The target was the head decoration protein of Barbavirus.

Target sequence: MAIGVTKVASDFTNESDLIKHESGKIWGYCRGNVTVAAAKVRGDLIQADGALAATEAAIVGVVINDTAAGESAQYLKRGECGVLKTALVYAALTPATVDARLEALGIQVIREYV

Starting binder sequence: SMDEKYIRALKIFNQMFNNEMRVMKRDGGGAPLTQADLMEIIMKALERMREEYPEEFVLLMEMMQ

Predicted complex (target, then binder):
């Protein structure tokens, strides 16, 4: 029953902290790659050039893993997949509008424990 | 059960706290977090929870009284 420190740390670093389901995972169907100029974290909302999206409409996907500046970030670019709402990094964007944009890309936004 | 609802509220807060911590580490360029940083993380997580999960936020506040 006890939850150790290691388990909590694992929850922060795993894709499963963001992605709840993903179609065609073995083939990488839902995923893309982009080199990022500045560091990104899992849940960041990016635009086509890999920068943080300046507007909700510019969002092309959700970063899957923490990525250092200059490295290639893997991101969810299309459905059918689902992400945990609490893992999304909305920054200055409007959450409801972000969620609608992600749904339009086929990325379901899941409210955990509803 | 009410216990399940309280557990859910705690889990949501913990997820938001950890998300805010990772964002702060990203923005701080790897610098160690200070006590002030930790307080800011808590405040941001609580504010986000209040906005996005208001029912669970109320439960969390009841547990902390």
């Amino acid at each position: 029953m006890a939850i150790g420190v290691t388990k909590v740390a694992s929850d922060f670093t795993n894709e499963s902290d963001l992605i709840k389901h993903e179609s065609g995972k073995i083939w990488g169907y839902c995923r893309g790659n982009v080199t990022v100029a500045a560091a990104k974290v899992r849940g960041d909302l990016i635009q086509a050039d890999g920068a943080l999206a300046a507007t909700e409409a510019a969002i092309v996907g959700v970063v899957i893993n923490d990525t250092a500046a200059g490295e290639s970030a893997q991101y969810l670019k299309r459905g059918e997949c689902g992400v945990l709402k609490t893992a999304l990094v909305y920054a200055a964007l409007t959450p409801a509008t972000v969620d609608a944009r992600l749904e339009a890309l086929g990325i379901q936004v899941i409210r955990e424990y509803v | 059960s009410m216990d399940e609802k309280y557990i859910r509220a705690l889990k949501i807060f913990n997820q938001m706290f950890n998300n805010e911590m990772r964002v702060m580490k990203r923005d701080g360029g790897g610098a160690p977090l200070t006590q002030a940083d930790l307080m800011e993380i808590i405040m941001k997580a609580l504010e986000r929870m209040r906005e996005e999960y208001p029912e669970e936020f109320v439960l969390l506040m009841e547990m902390m009284q």

All structures and binding outcomes described here were predicted computationally, not measured.

## E52L and Y53F

The variant carrying binder mutations E52L and Y53F ranked higher than the starting design. At the end of helix 2, E52 had formed a salt bridge with target K85. Leucine gave that up but stayed against target K85 and Y90 and also reached P95. In the adjoining loop, F53 kept the tyrosine's contacts with target T86 and R111 and added K85. Greater nonpolar contact may have helped, though neither mutation was tested alone. This variant became the parent.

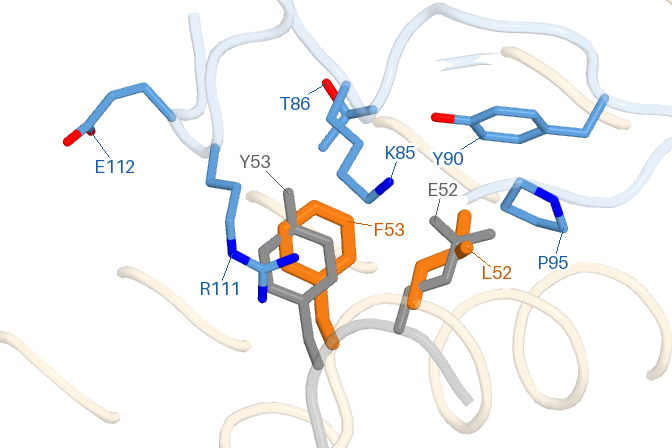
E52L and Y53F near target K85, T86, Y90, P95 and R111, with old side chains gray, new ones orange and target residues blue. These views use one predicted model apiece and draw its polar contacts as dashes; the text goes by what most predictions agree on, which may be fewer bonds.

## E4R, N19T and I41V

Together, E4R, N19T and I41V were far superior by the score. Binder positions 4 and 41 had no lasting target contact before or after. In helix 1, N19 had hydrogen-bonded to the backbone of target L88, whereas T19 bonded to that of T86 and rested against A87. Binder R22 also gained hydrogen bonds to the target backbone at R42 and A87. The shorter threonine may have let the helix sit better, but its contribution was not isolated. All three mutations were carried forward.

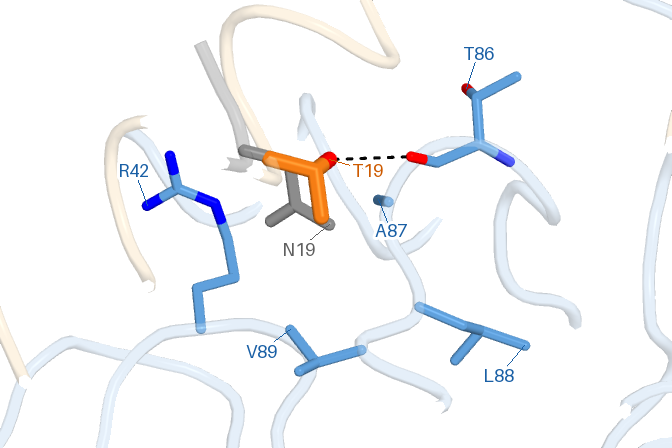
N19T beside target T86, A87 and L88.

## R22D

R22D was computed to be highly unfavorable. In helix 1, binder R22 had lain along target V41 and R42 and bonded to the backbone of R42 and A87, despite sharing R42's positive charge. With aspartate, no reliable binding arrangement emerged. Arginine's reach and hydrogen-bond donors apparently mattered more than complementing that charge.

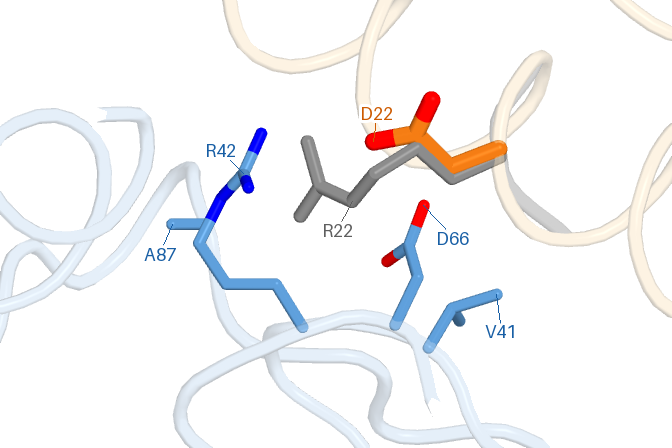
R22D, overlaid on the parent's pose, near target V41, R42, D66 and A87.

## Q15D and M16Q

Combining Q15D and M16Q in helix 1 left the ranking about the same. D15 still touched target T86, but lost the glutamine's hydrogen bond to it and put a negative charge near target E112. Q16 only grazed T86, which methionine had rested against. These losses had no clear net cost, and the parent was retained.

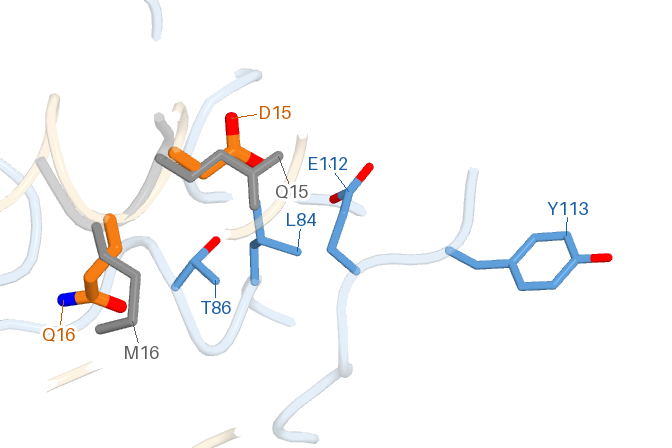
Q15D and M16Q near target L84, T86, E112 and Y113.

## R8A, E47A and L52E

The variant with R8A, E47A and L52E was inferior by the score. In helix 1, alanine lost the contact binder R8 had made with target Y113, while position 47 in helix 2 had no steady contact either way. E52 restored the salt bridge to target K85 but lost P95. Reduced nonpolar contact at 8, 52 or both could explain the decline.

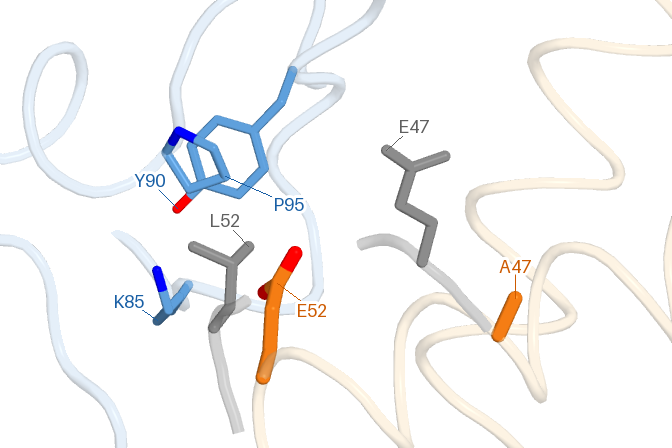
L52E and E47A with target K85, Y90 and P95.

## R26L

R26L was predicted to destabilize the complex severely. Binder R26, in helix 1, had stretched across target A39, K40 and V41 and formed a salt bridge with D44. The leucine variant could not be placed on the target with confidence, plausibly because a short, uncharged side chain could not replace that pairing.

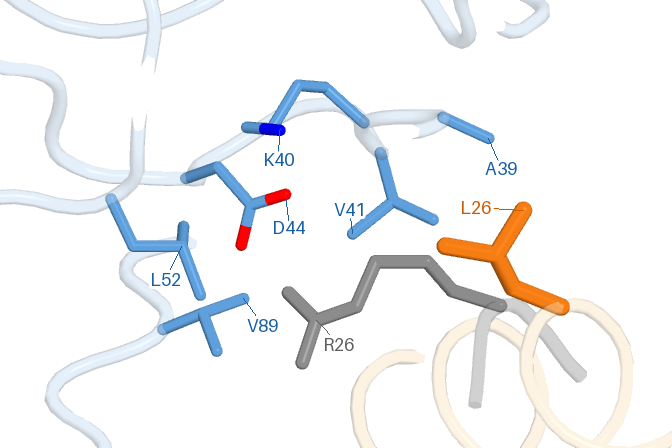
R26L near target A39, K40, V41 and D44.

## T19L and R26L

Pairing T19L with R26L ranked far lower than the parent, and the binding geometry was again uncertain. Leucine could supply neither T19's side-chain hydroxyl near target T86 nor R26's charge near target D44. R26L had been damaging alone, so the effect of T19L remained unknown.

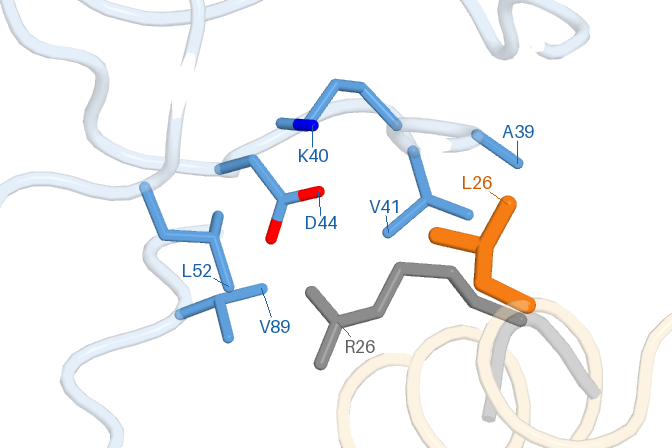
R26L, superimposed on the parent's pose, near target A39, K40, V41 and D44.

## R8L

On its own, R8L was predicted to stabilize the complex. Binder R8 had touched only target Y113, whereas leucine nestled against E112, Y113 and V114 at the target's C-terminus. Binder R4 now reached target V114, and binder K11 formed a salt bridge with target E112. A compact hydrophobic side chain seemed to draw this tail against helix 1. The variant became the new parent.

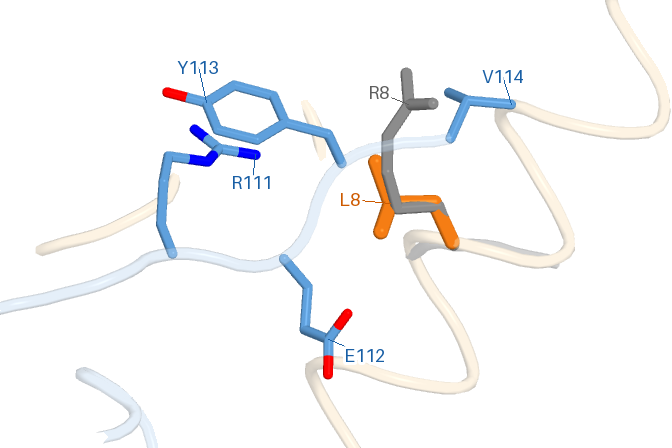
R8L beside target R111, E112, Y113 and V114.

## L8E

With L8E, the design ranked lower. Glutamate lost the leucine's nonpolar contacts and brought a like charge close to target E112. The binder's R4 contact and K11 salt bridge disappeared too, consistent with a less securely held target tail.

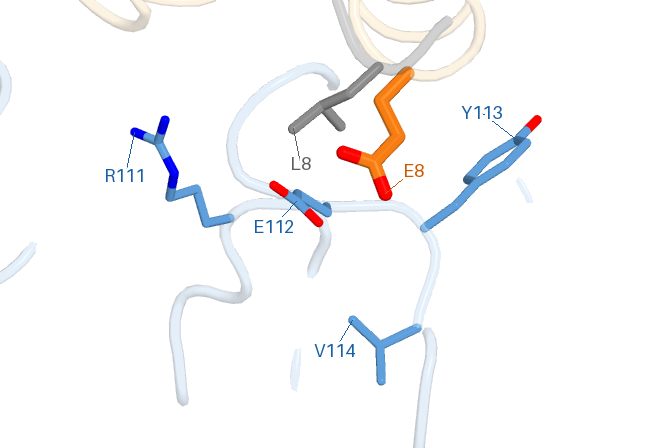
L8E beside target R111, E112, Y113 and V114.

## I12E, M16F and R48K

The combination of I12E, M16F and R48K was computed to be very unfavorable. In helix 1, I12 had only brushed target T86 and R111, while E12 formed a salt bridge with R111 and touched Y113. F16, like methionine, lay against target T86. In helix 2, K48 lost the arginine's hydrogen bond to the backbone of target A91. Binder R4 and L8 also lost target V114. No single mutation could be blamed.

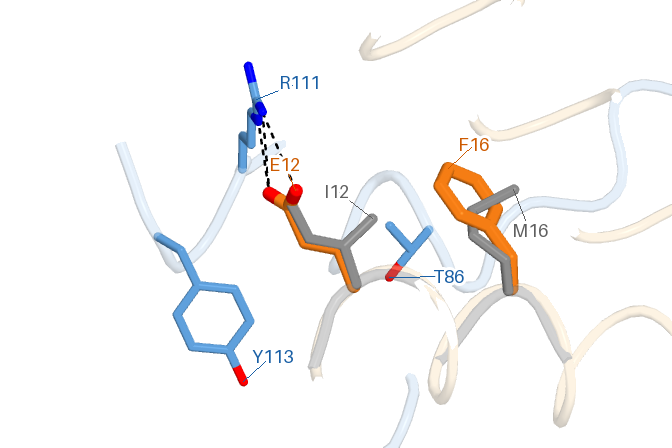
I12E and M16F near target T86, R111 and Y113, with the parent laid onto the new pose.

## R22W

R22W was far inferior by the score. Tryptophan kept contact with target V41 but lost the arginine's backbone hydrogen bonds, lying instead against target D11, F12 and T13. The binder shifted, and its R4 and L8 lost contacts with the target's tail. Aromatic bulk appeared to be a poor substitute for arginine's bonding.

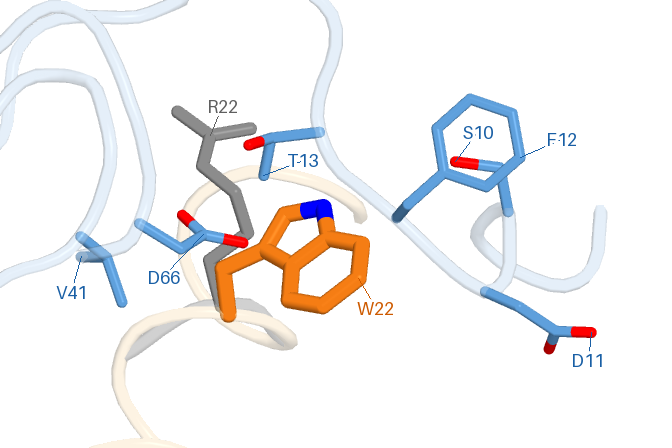
R22W near target D11, F12, T13 and V41, with the parent laid onto the new pose.

## L52F

The mutation L52F was computed to be unfavorable. Like leucine, phenylalanine touched target K85, Y90 and P95, and its backbone bonded to target R111. Farther away, binder R4 and L8 lost contacts with the target's tail. The local contacts did not explain the decline, although the larger ring may have subtly altered the fit.

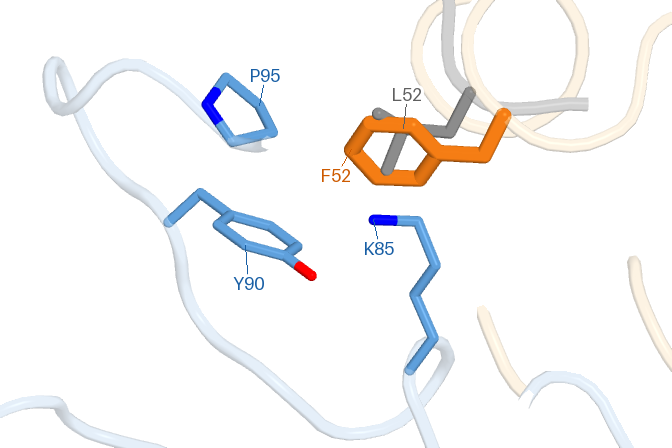
L52F against target K85, Y90 and P95.

## Q15F

Q15F ranked much lower than the parent. Binder Q15 had lain against target L84 and T86 and hydrogen-bonded to T86 and E112. Phenylalanine touched target D17 and Y113 instead, and binder R4, L8 and K11 lost tail contacts. Since aspartate had been tolerated here alongside M16Q, ring bulk seemed a likelier cause than lost hydrogen bonds alone.

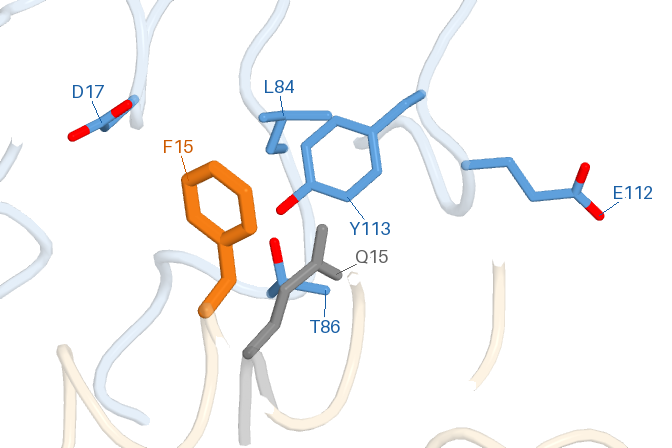
Q15F among target D17, L84, T86, E112 and Y113.

## I12D

A large destabilization of the complex was predicted for I12D. Aspartate replaced the isoleucine's faint contacts with a salt bridge to target R111, but binder R4 and L8 lost tail contacts and binder R22 lost its bond to target A87. Despite touching the target so lightly, isoleucine may have supported the binder's fold or positioning.

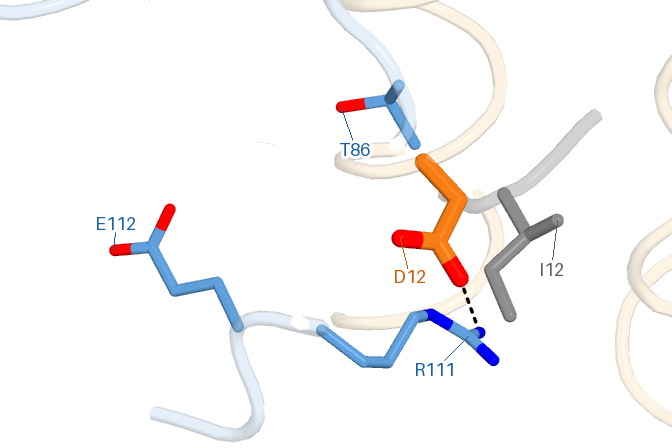
I12D near target T86, R111 and E112.

## I12V, E51S and L52I

Together, I12V, E51S and L52I were markedly inferior by the score. V12 only skimmed target T86, S51 in helix 2 lost the glutamate's slight contact with target P95, and I52 kept the leucine's partners. Yet the binder moved, losing tail contacts and R22's bond to target A87. The modest local changes did not account for so large a drop.

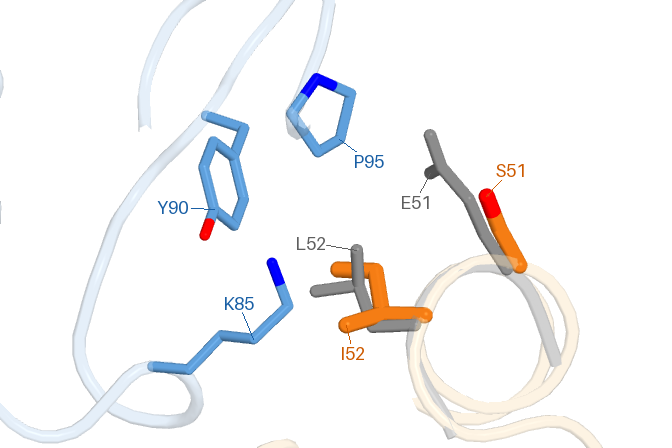
L52I and E51S near target K85, Y90 and P95, with the parent laid onto the new pose.

## R4Y, R22K and F53T

The variant with R4Y, R22K and F53T ranked far lower and yielded no dependable model of the complex. In the parent, R4 had touched target V114, and F53 had rested on target K85, T86 and R111, a surface threonine would struggle to cover. Lysine kept R22's charge but lacked its branched hydrogen-bonding group. Any of these could have contributed.

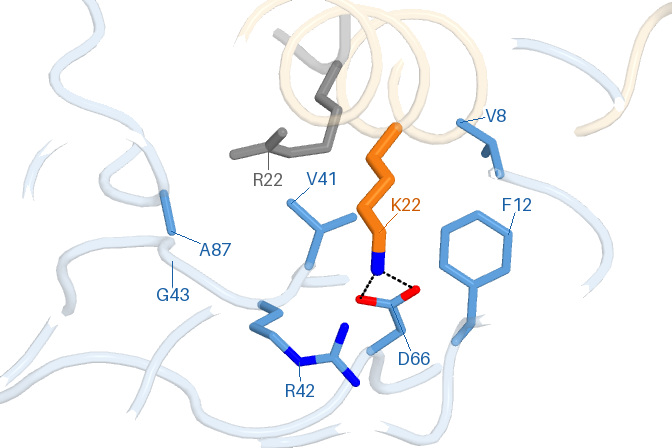
R22K near target V41, R42, D66 and A87.

## R22D, L52F and E56M

Combining R22D, L52F and E56M was computed to be strongly unfavorable, with the binder's placement unresolved. Binder E56, in helix 3, had formed a salt bridge with target R111 that methionine could not make. Both other mutations had been detrimental individually, so the cost of E56M was unclear.

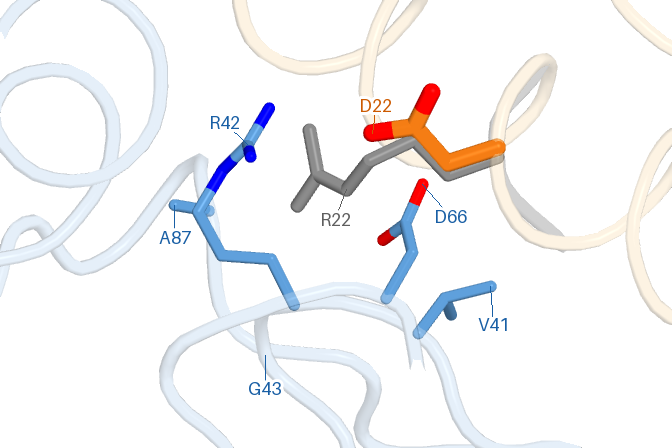
R22D, overlaid on the parent's pose, near target V41, R42, D66 and A87.

## K11I, Q15H and L52Y

K11I, Q15H and L52Y together were predicted to destabilize the complex greatly. I11 traded the lysine's salt bridge with target E112 for contact with Y113. H15 kept the hydrogen bond to target T86, lost that to E112 and gained one to the D17 backbone. Y52 touched the same target residues as leucine. The lost E112 interactions or the rings at 15 and 52 may have been responsible, and the parent was kept.

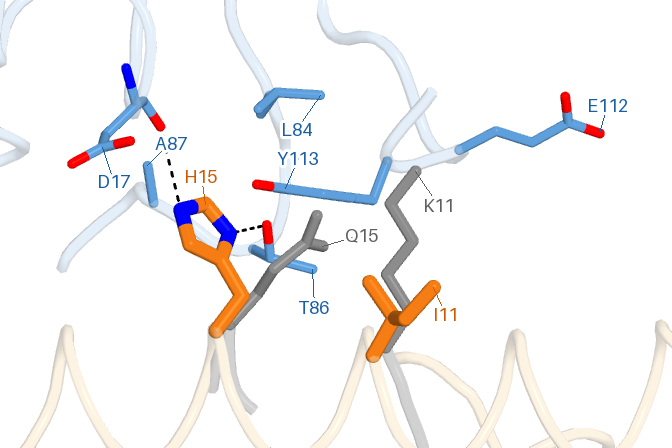
Q15H and K11I near target D17, T86, E112 and Y113.

## What the predictions favored

The best design was the R8L variant, which carried E4R, R8L, N19T, I41V, E52L and Y53F and ranked far higher than the start.

Final binder sequence: SMDRKYILALKIFNQMFNTEMRVMKRDGGGAPLTQADLMEVIMKALERMRELFPEEFVLLMEMMQ

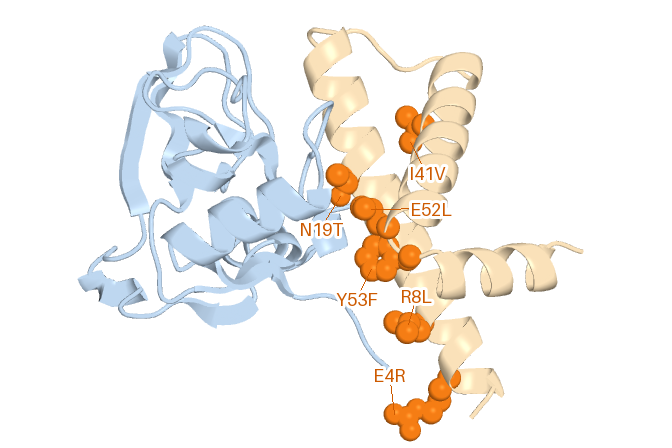
The final complex, with the target pale blue, the binder pale orange and side chains that differ from the start as orange spheres.

The predictions favored arginine at binder positions 22 and 26, the first bonding to the target backbone at R42 and A87 and the second pairing with target D44. They favored leucine at binder position 8, against the target's E112–V114 tail, and at 52, against target K85, Y90 and P95. Binder T19 and F53, both beside target T86, belonged to improved variants but were never tested singly. The binder's K11 and E56 salt bridges, to target E112 and R111, and its R48 bond to target A91 were likewise supported only indirectly.

The computed outcomes argued for keeping isoleucine at binder position 12 and avoiding acidic residues at 8, 12 and 22, and bulky rings at 15, 22 and 52. A new salt bridge was not enough when the surrounding fit suffered.